Side-chain chemistry of a minibinder against a Pseudomonadota phosphatase

This site on a Pseudomonadota phosphatase asks a binder to cover a helical face of small nonpolar side chains while accommodating the acidic residues among them and the exposed backbone of a neighboring strand. The binder here is a 93-residue miniprotein. All structures are modeled, and every effect on binding is a prediction rather than a measurement.

Target sequence: MTAWRQWSAGIASAGQPSVAQLGAVAAAGYGVVINLALHDAPYSLPDEPATVTALGMAYVHIPVIWTRPTAADLHVFFAAMNEHRQHRRFVHCARNMRASVFVALYRFRHEGRAKSGILADIRTVWEPDAVWTAFLHQALAAVEGERGGRQ

Starting binder: GYYYSSYYYDLDRNGYYYDPRTGKRKKLKKKDFRFLKKYFKDAYFYYYDFYDYDGDYYVVRYYPPGQPRNEYYYVFFNAKKKKIYPVYRAYRR

Structure prediction before any mutation:
Amino acid sequence: MTAWRQWSAGIASAGQPSVAQLGAVAAAGYGVVINLALHDAPYSLPDEPATVTALGMAYVHIPVIWTRPTAADLHVFFAAMNEHRQHRRFVHCARNMRASVFVALYRFRHEGRAKSGILADIRTVWEPDAVWTAFLHQALAAVEGERGGRQ
Amino acid sequence: GYYYSSYYYDLDRNGYYYDPRTGKRKKLKKKDFRFLKKYFKDAYFYYYDFYDYDGDYYVVRYYPPGQPRNEYYYVFFNAKKKKIYPVYRAYRR
């Protein structure tokens, strides 16, 4: 599976899995698949929701536009990850690039990962471009403000 | 800090949810609850008042009426702007 990363005991990410690789994810005891890729790309499975649910896993689709990741994408991702926190959670996109950023931000906000480690974690997968660097900085600042309490 | 952020809280009939940071019940602002009920009439939904500590943003879990409970949507709601973002589809199995 492309660019597989095990971030913690309960969280892994990768690029687009095949049907067979989704079977392996289910056999490994994952309870949810969160897909951040677009729906109709050349690498897309014909019916990923049906494949995943037939394997007994939950499925969440958050199509993150490569050139325009949004706060709504991220907040919905946090909610989906938290809904399934009692299960092993598998997150993917095309090449693990979007997934690596979203998982790093989740671990910062919800799992106590230090801010200094977030960039290093992402860089084990790729070097973010200008769009994703700006998104990451904005998201880190917003999450820090939320952790800093109320005004 | 991510205590209780993984909780889902059913919205009761009076617009209460548990604050995952304190473990206490909180009441939604009446205007926000009324807007959500009007917009998602006859639906079940949960609140996460978690991303924005002043209660301005919510992720709402919406079950459309007349559909099986294994399909639902996440909706991002900006309470101050009364703006509904695109829905995100989810499946439970």
């Amino acid at each position: 599976m492309t660019a597989w990363r095990q971030w913690s005991a309960g969280i892994a990410s990768a690029g687009q899995p095949s049907v067979a690789q989704l079977g392996a994810v289910a056999a490994a005891g994952y309870g949810v698949v969160i897909n951040l890729a677009l729906h109709d790309a050349p690498y897309s499975l014909p019916d990923e929701p049906a494949t995943v649910t037939a394997l007994g896993m939950a499925y969440v689709h958050i199509p993150v536009i490569w050139t325009r990741p949004t706060a709504a994408d991220l907040h919905v991702f946090f909610a989906a990850m938290n809904e399934h926190r009692q299960h092993r959670r598998f997150v993917h996109c095309a090449r693990n690039m979007r997934a690596s950023v979203f998982v790093a931000l989740y671990r910062f906000r919800h799992e106590g990962r230090a801010k200094s480690g977030i960039l290093a974690d992402i860089r084990t997968v790729w070097e973010p471009d200008a769009v994703w660097t700006a998104f990451l900085h904005q998201a880190l600042a917003a999450v820090e403000g939320e952790r800093g309490g109320r005004q | 800090g991510y205590y209780y952020s993984s909780y889902y809280y059913d919205l009761d009939r009076n617009g209460y949810y548990y604050d995952p940071r304190t473990g206490k019940r909180k009441k939604l602002k009446k205007k926000d609850f009324r807007f959500l009920k009007k917009y998602f009439k006859d639906a079940y939904f949960y609140y996460y008042d978690f991303y924005d500590y002043d209660g301005d943003y919510y992720v709402v879990r919406y079950y459309p009426p007349g559909q099986p409970r294994n399909e639902y949507y996440y909706v991002f709601f900006n309470a101050k702007k009364k703006k509904i973002y695109p829905v995100y589809r989810a499946y439970r199995r």

Each candidate is made from the template, meaning the best design so far.

The binder is altered by Y8F, Y51D and R61K, and its predicted grip tightens. Loop residue F8 gives up the tyrosine's hydrogen bonds to the backbone of target A79 and E83 and rests against both residues. D51 turns a glancing loop contact with target R109 into a salt bridge, while strand residue K61 preserves the bridge to target E83. The new charge pair may help, but no substitution is isolated. All three enter the template.

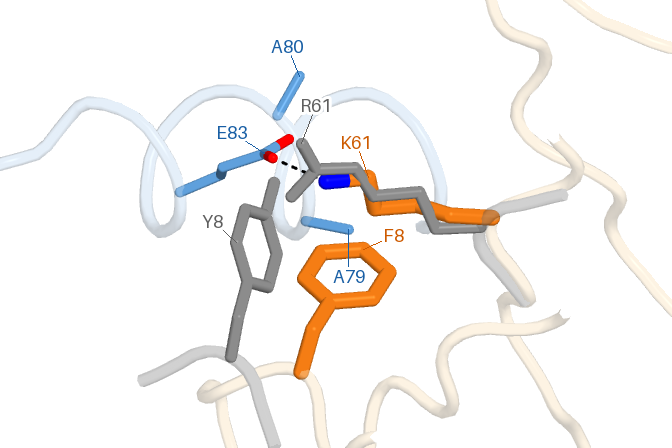
Y8F and R61K beside target A79, A80 and E83, with old side chains gray, new ones orange and target residues blue. In every panel, a dashed line is a polar contact in that particular model; a bond that most other predictions lack is treated as absent in the text.

Variant A90V shows a computed loss in affinity and is dropped. Binder A90 lies against target V60, within the strand that pairs with the target's backbone. The variant cannot be placed reliably, which suggests little room for a branched side chain.

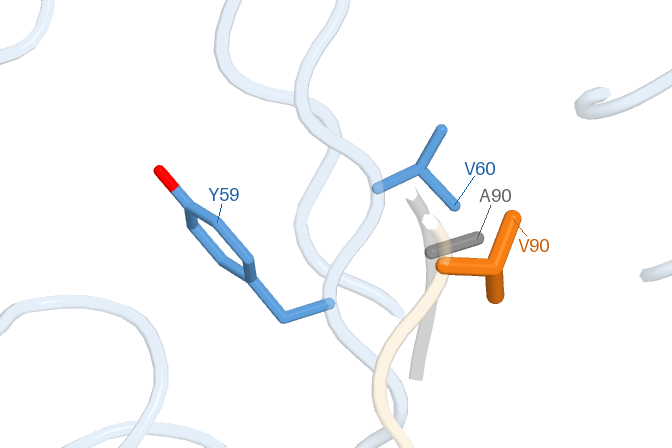
A90V with target Y59 and V60.

One would expect the F8H, Y88K and A90S candidate to bind far more weakly than the template. Binder Y88, on the pairing strand, ordinarily covers target I62 and V76 and hydrogen-bonds to D73. Lysine is unlikely to reproduce that fit, and the other substitutions put polar groups at packing sites. No dependable complex emerges, and the blame cannot be divided.

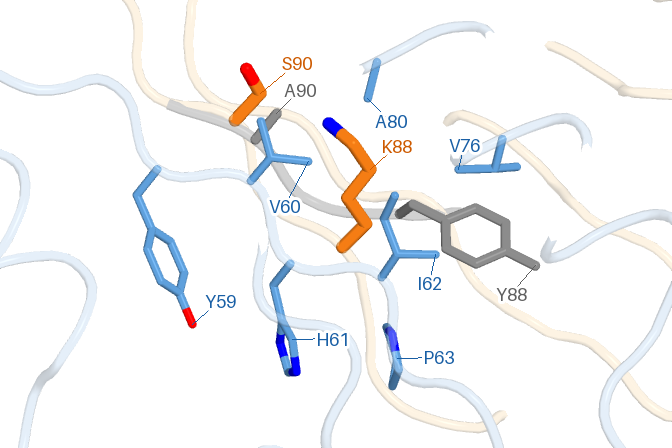
Y88K and A90S near target V60, I62, P63 and V76.

The predicted effect of Y85E with V87P is favorable, and both are carried forward. Binder E85 touches target A72 as the tyrosine does, while position 87 has no lasting contact before or after. Proline might stiffen the loop leading into the pairing strand, but the contacts do not explain the gain.

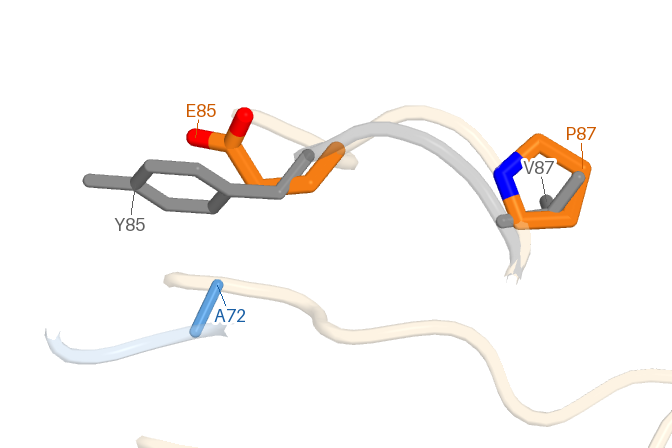
Y85E and V87P with target A72.

The thing to know about Y44R is that it leaves the modeled interaction about the same. Neither side chain at this loop position engages the target consistently, and the template keeps tyrosine.

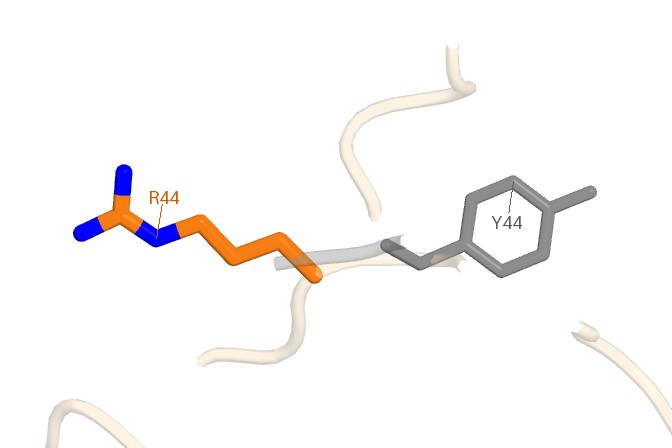
Y44R, with no target residue close enough to draw.

Predicted binding strength for S5N seems level with the template, which stays unchanged. This loop residue goes from grazing target N82 to grazing target R85, while binder Y7 loses its contact with R85. These peripheral contacts appear to matter little.

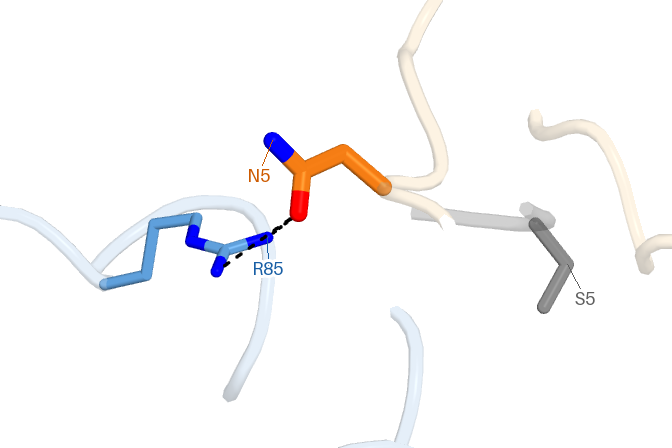
S5N near target R85, with the old binder laid onto the new pose.

Altering the binder by R89D, A90Y and Y91G greatly loosens its predicted grip. In the template, R89 and Y91 form backbone hydrogen bonds with target H61 and Y59, and the Y91 ring lies against target P49, T53 and Y59. Glycine removes that ring and may slacken the strand, while tyrosine probably crowds position 90. The candidate has no reliable placement from which to separate these effects.

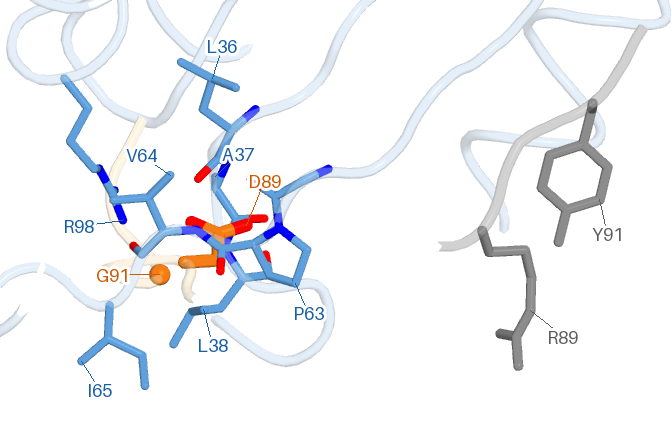
R89D and Y91G, with the variant laid onto the earlier pose and target residues including L36, I62, V64 and R98 drawn.

Variant F76N, A90E and R93V gives a large computed loss in affinity, with no settled binding arrangement. It replaces the binder's strand residue F76, which covers target A72 and H75, and its terminal R93, which meets target M57 and A58 and hydrogen-bonds to the G56 backbone. It also introduces a charge where binder A90 faces nonpolar target V60. Any of these could contribute.

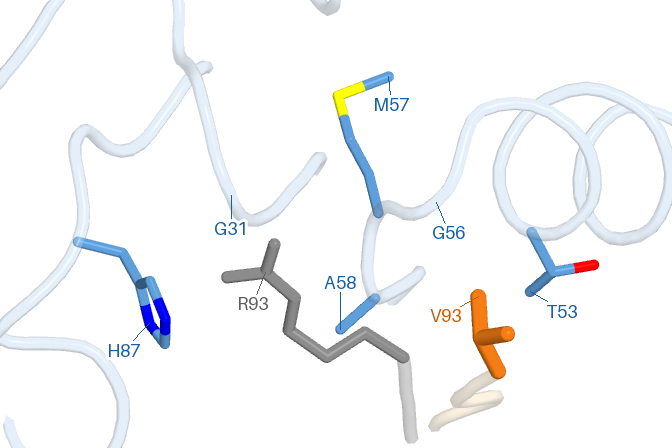
R93V near target G56, M57 and A58.

One would expect Y53D, Y88F and Y91R together to bind much more weakly than the template. Binder position 88 loses the hydroxyl suited to bonding with target D73, position 91 loses the ring beside target P49 and Y59, and loop position 53 becomes acidic where it meets target E146. Lost bonding, poorer packing and repulsion are all plausible, but the modeled complex is too uncertain to distinguish them.

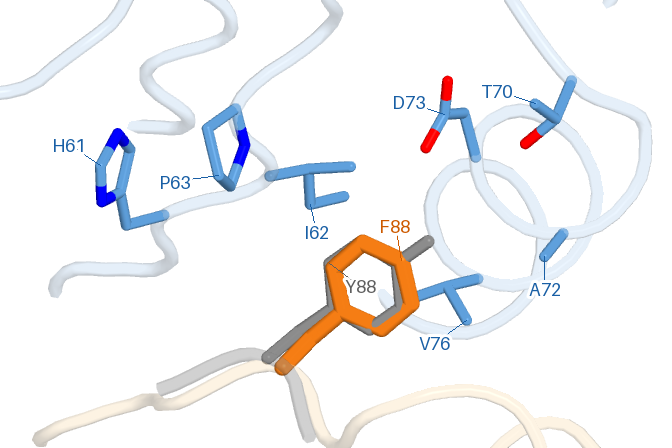
Y88F among target I62, P63, D73 and V76.

The predicted effect of F8Y with F76L is strongly detrimental. Binder Y8 regains a hydrogen bond to the backbone of target A79 and contacts N82 instead of E83, while L76 keeps target A72 but loses H75. The binder shifts: its V59 leaves target H75 and V76, and its Y53 moves from target E146 to A71. The extra hydrogen bond apparently cannot offset the disturbed packing.

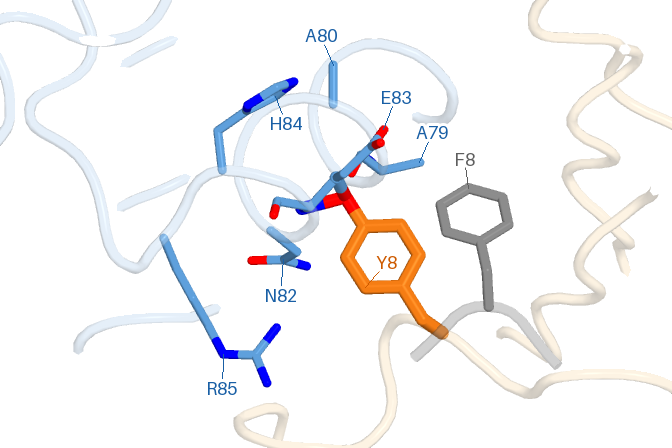
F8Y near target A79, N82 and E83.

What matters about S5Y, Y53N and Y74A is that together they sharply weaken the predicted interaction, leaving the binder's position uncertain. Binder strand residue Y74 spans target V60, V76 and A80 and hydrogen-bonds to E83, so alanine probably leaves a hollow. The loop substitutions, at positions near target N82 and E146, may add to the cost.

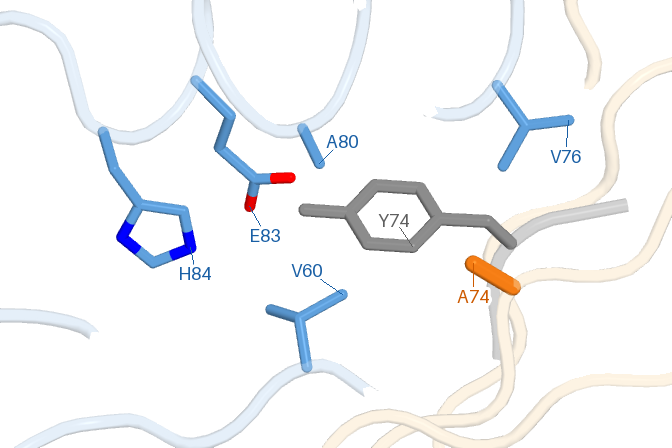
Y74A with target V60, V76, A80 and E83.

Predicted binding strength for Y47L seems higher, and this candidate becomes the template. Neither residue at this strand position makes sustained contact with the target. Elsewhere, binder Y53 gains a hydrogen bond to target H75, while binder R93 releases target G56, M57 and A58. The benefit is presumably indirect.

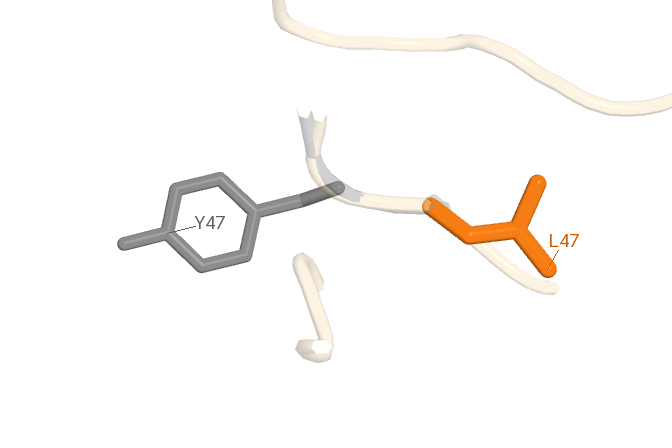
Y47L, with no target residue within drawing range.

The binder is altered by F76V alone, and its modeled grip loosens. Valine still touches target A72 but no longer reaches H75. This isolated change suggests that a nonpolar side chain is not enough, and that the ring's reach matters. F76 stays.

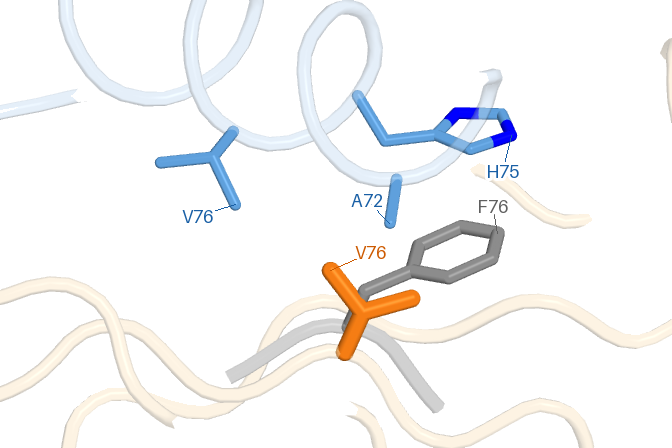
F76V beside target A72, H75 and V76.

Variant D52Y, F76V and E85W shows a computed loss in affinity. Binder loop residue D52 forms a salt bridge with target R109 in the template, and tyrosine puts no stable contact in its place. Valine again misses target H75, and tryptophan merely retains target A72. Binder R93 recovers target G56 and M57, but binder Y53 loses its bond to target H75 and binder V59 leaves target V76. F76V could account for the decline by itself.

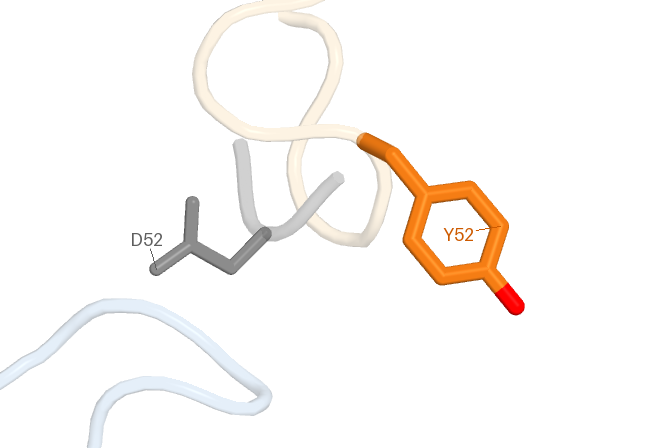
D52Y, with the old binder laid onto the new pose and no target residue near enough to draw.

One would expect S5D, Y74R and R93I to weaken binding greatly, and no trustworthy complex results. Arginine could in principle pair with target E83, but it brings charge to the nonpolar patch that binder Y74 covers. That seems a likelier cause than the changes at binder S5, which has no persistent contact, or R93, which touches target G56, though none is tested alone.

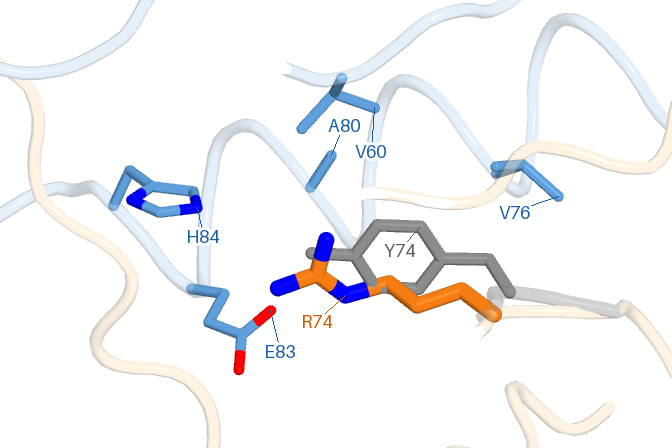
Y74R near target V60, V76, A80 and E83, with the variant laid onto the earlier pose.

The predicted effect of F76S with E85Q is detrimental. Both new residues still touch target A72, but serine falls short of H75, and binder Y53 loses its contacts with target H75 and E146. As with the other replacements at position 76, the missing ring is a plausible cause.

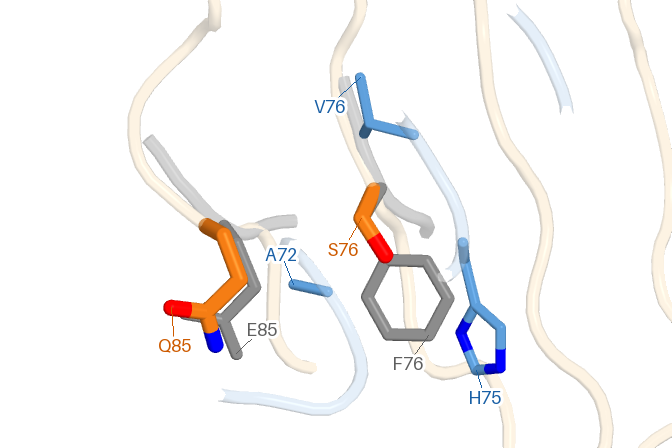
F76S and E85Q with target A72, H75 and V76.

The thing to know about Y57F is that it strengthens the predicted interaction, so it is kept. This binder strand residue sheds its hydroxyl and goes from resting against target H75 to only brushing it. The reduced contact does not explain the improvement.

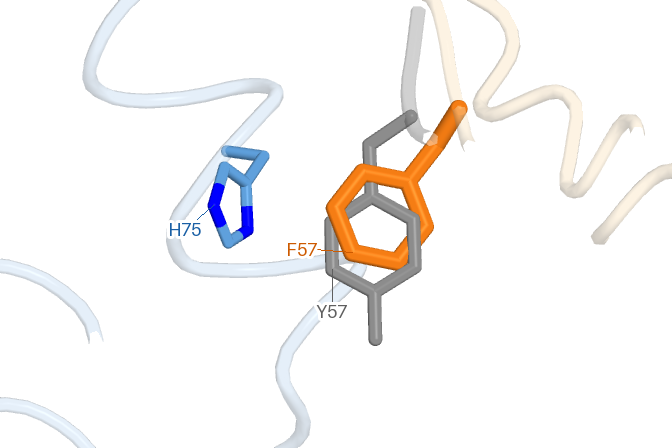
Y57F beside target H75.

The best design carries Y8F, Y47L, Y51D, Y57F, R61K, Y85E and V87P. It is predicted to bind far better than the starting binder, and its interface is modeled with confidence.

Final binder: GYYYSSYFYDLDRNGYYYDPRTGKRKKLKKKDFRFLKKYFKDAYFYLYDFDDYDGDFYVVKYYPPGQPRNEYYYVFFNAKKKKIEPPYRAYRR

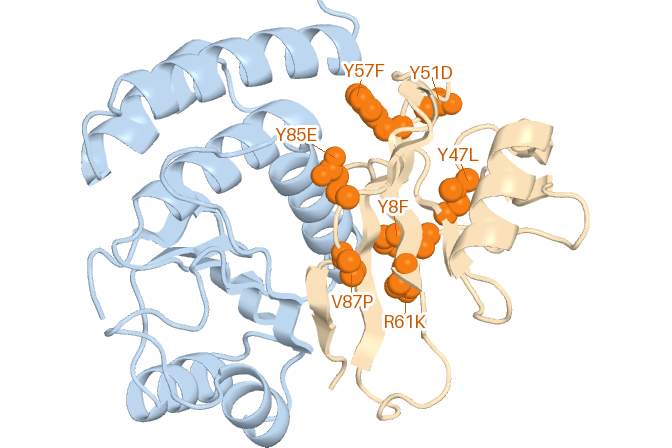
The final complex, with the target pale blue, the binder pale orange and side chains that differ from the start as orange spheres.

The predictions favor a binder strand that pairs with target Y59 and H61 through positions 91 and 89, with a small alanine at 90 against target V60. They also favor phenylalanine at binder 76, reaching both target A72 and H75. Single substitutions support the choices at 76 and 90. Grouped substitutions support keeping the binder's tyrosines: Y74 and Y88 cover nonpolar surface while bonding to target E83 and D73, respectively, and Y91 lies against target P49 and Y59.

Around that center, the favored design sets binder F8, Y48 and V59 against target A79 and pairs binder K61 with target E83. Predicted gains also come from less polar residues at binder 47 and 57, despite little direct contact. The models argue against enlarging position 90, shortening 76, or combining substitutions that strip the central tyrosines of their rings or hydroxyls.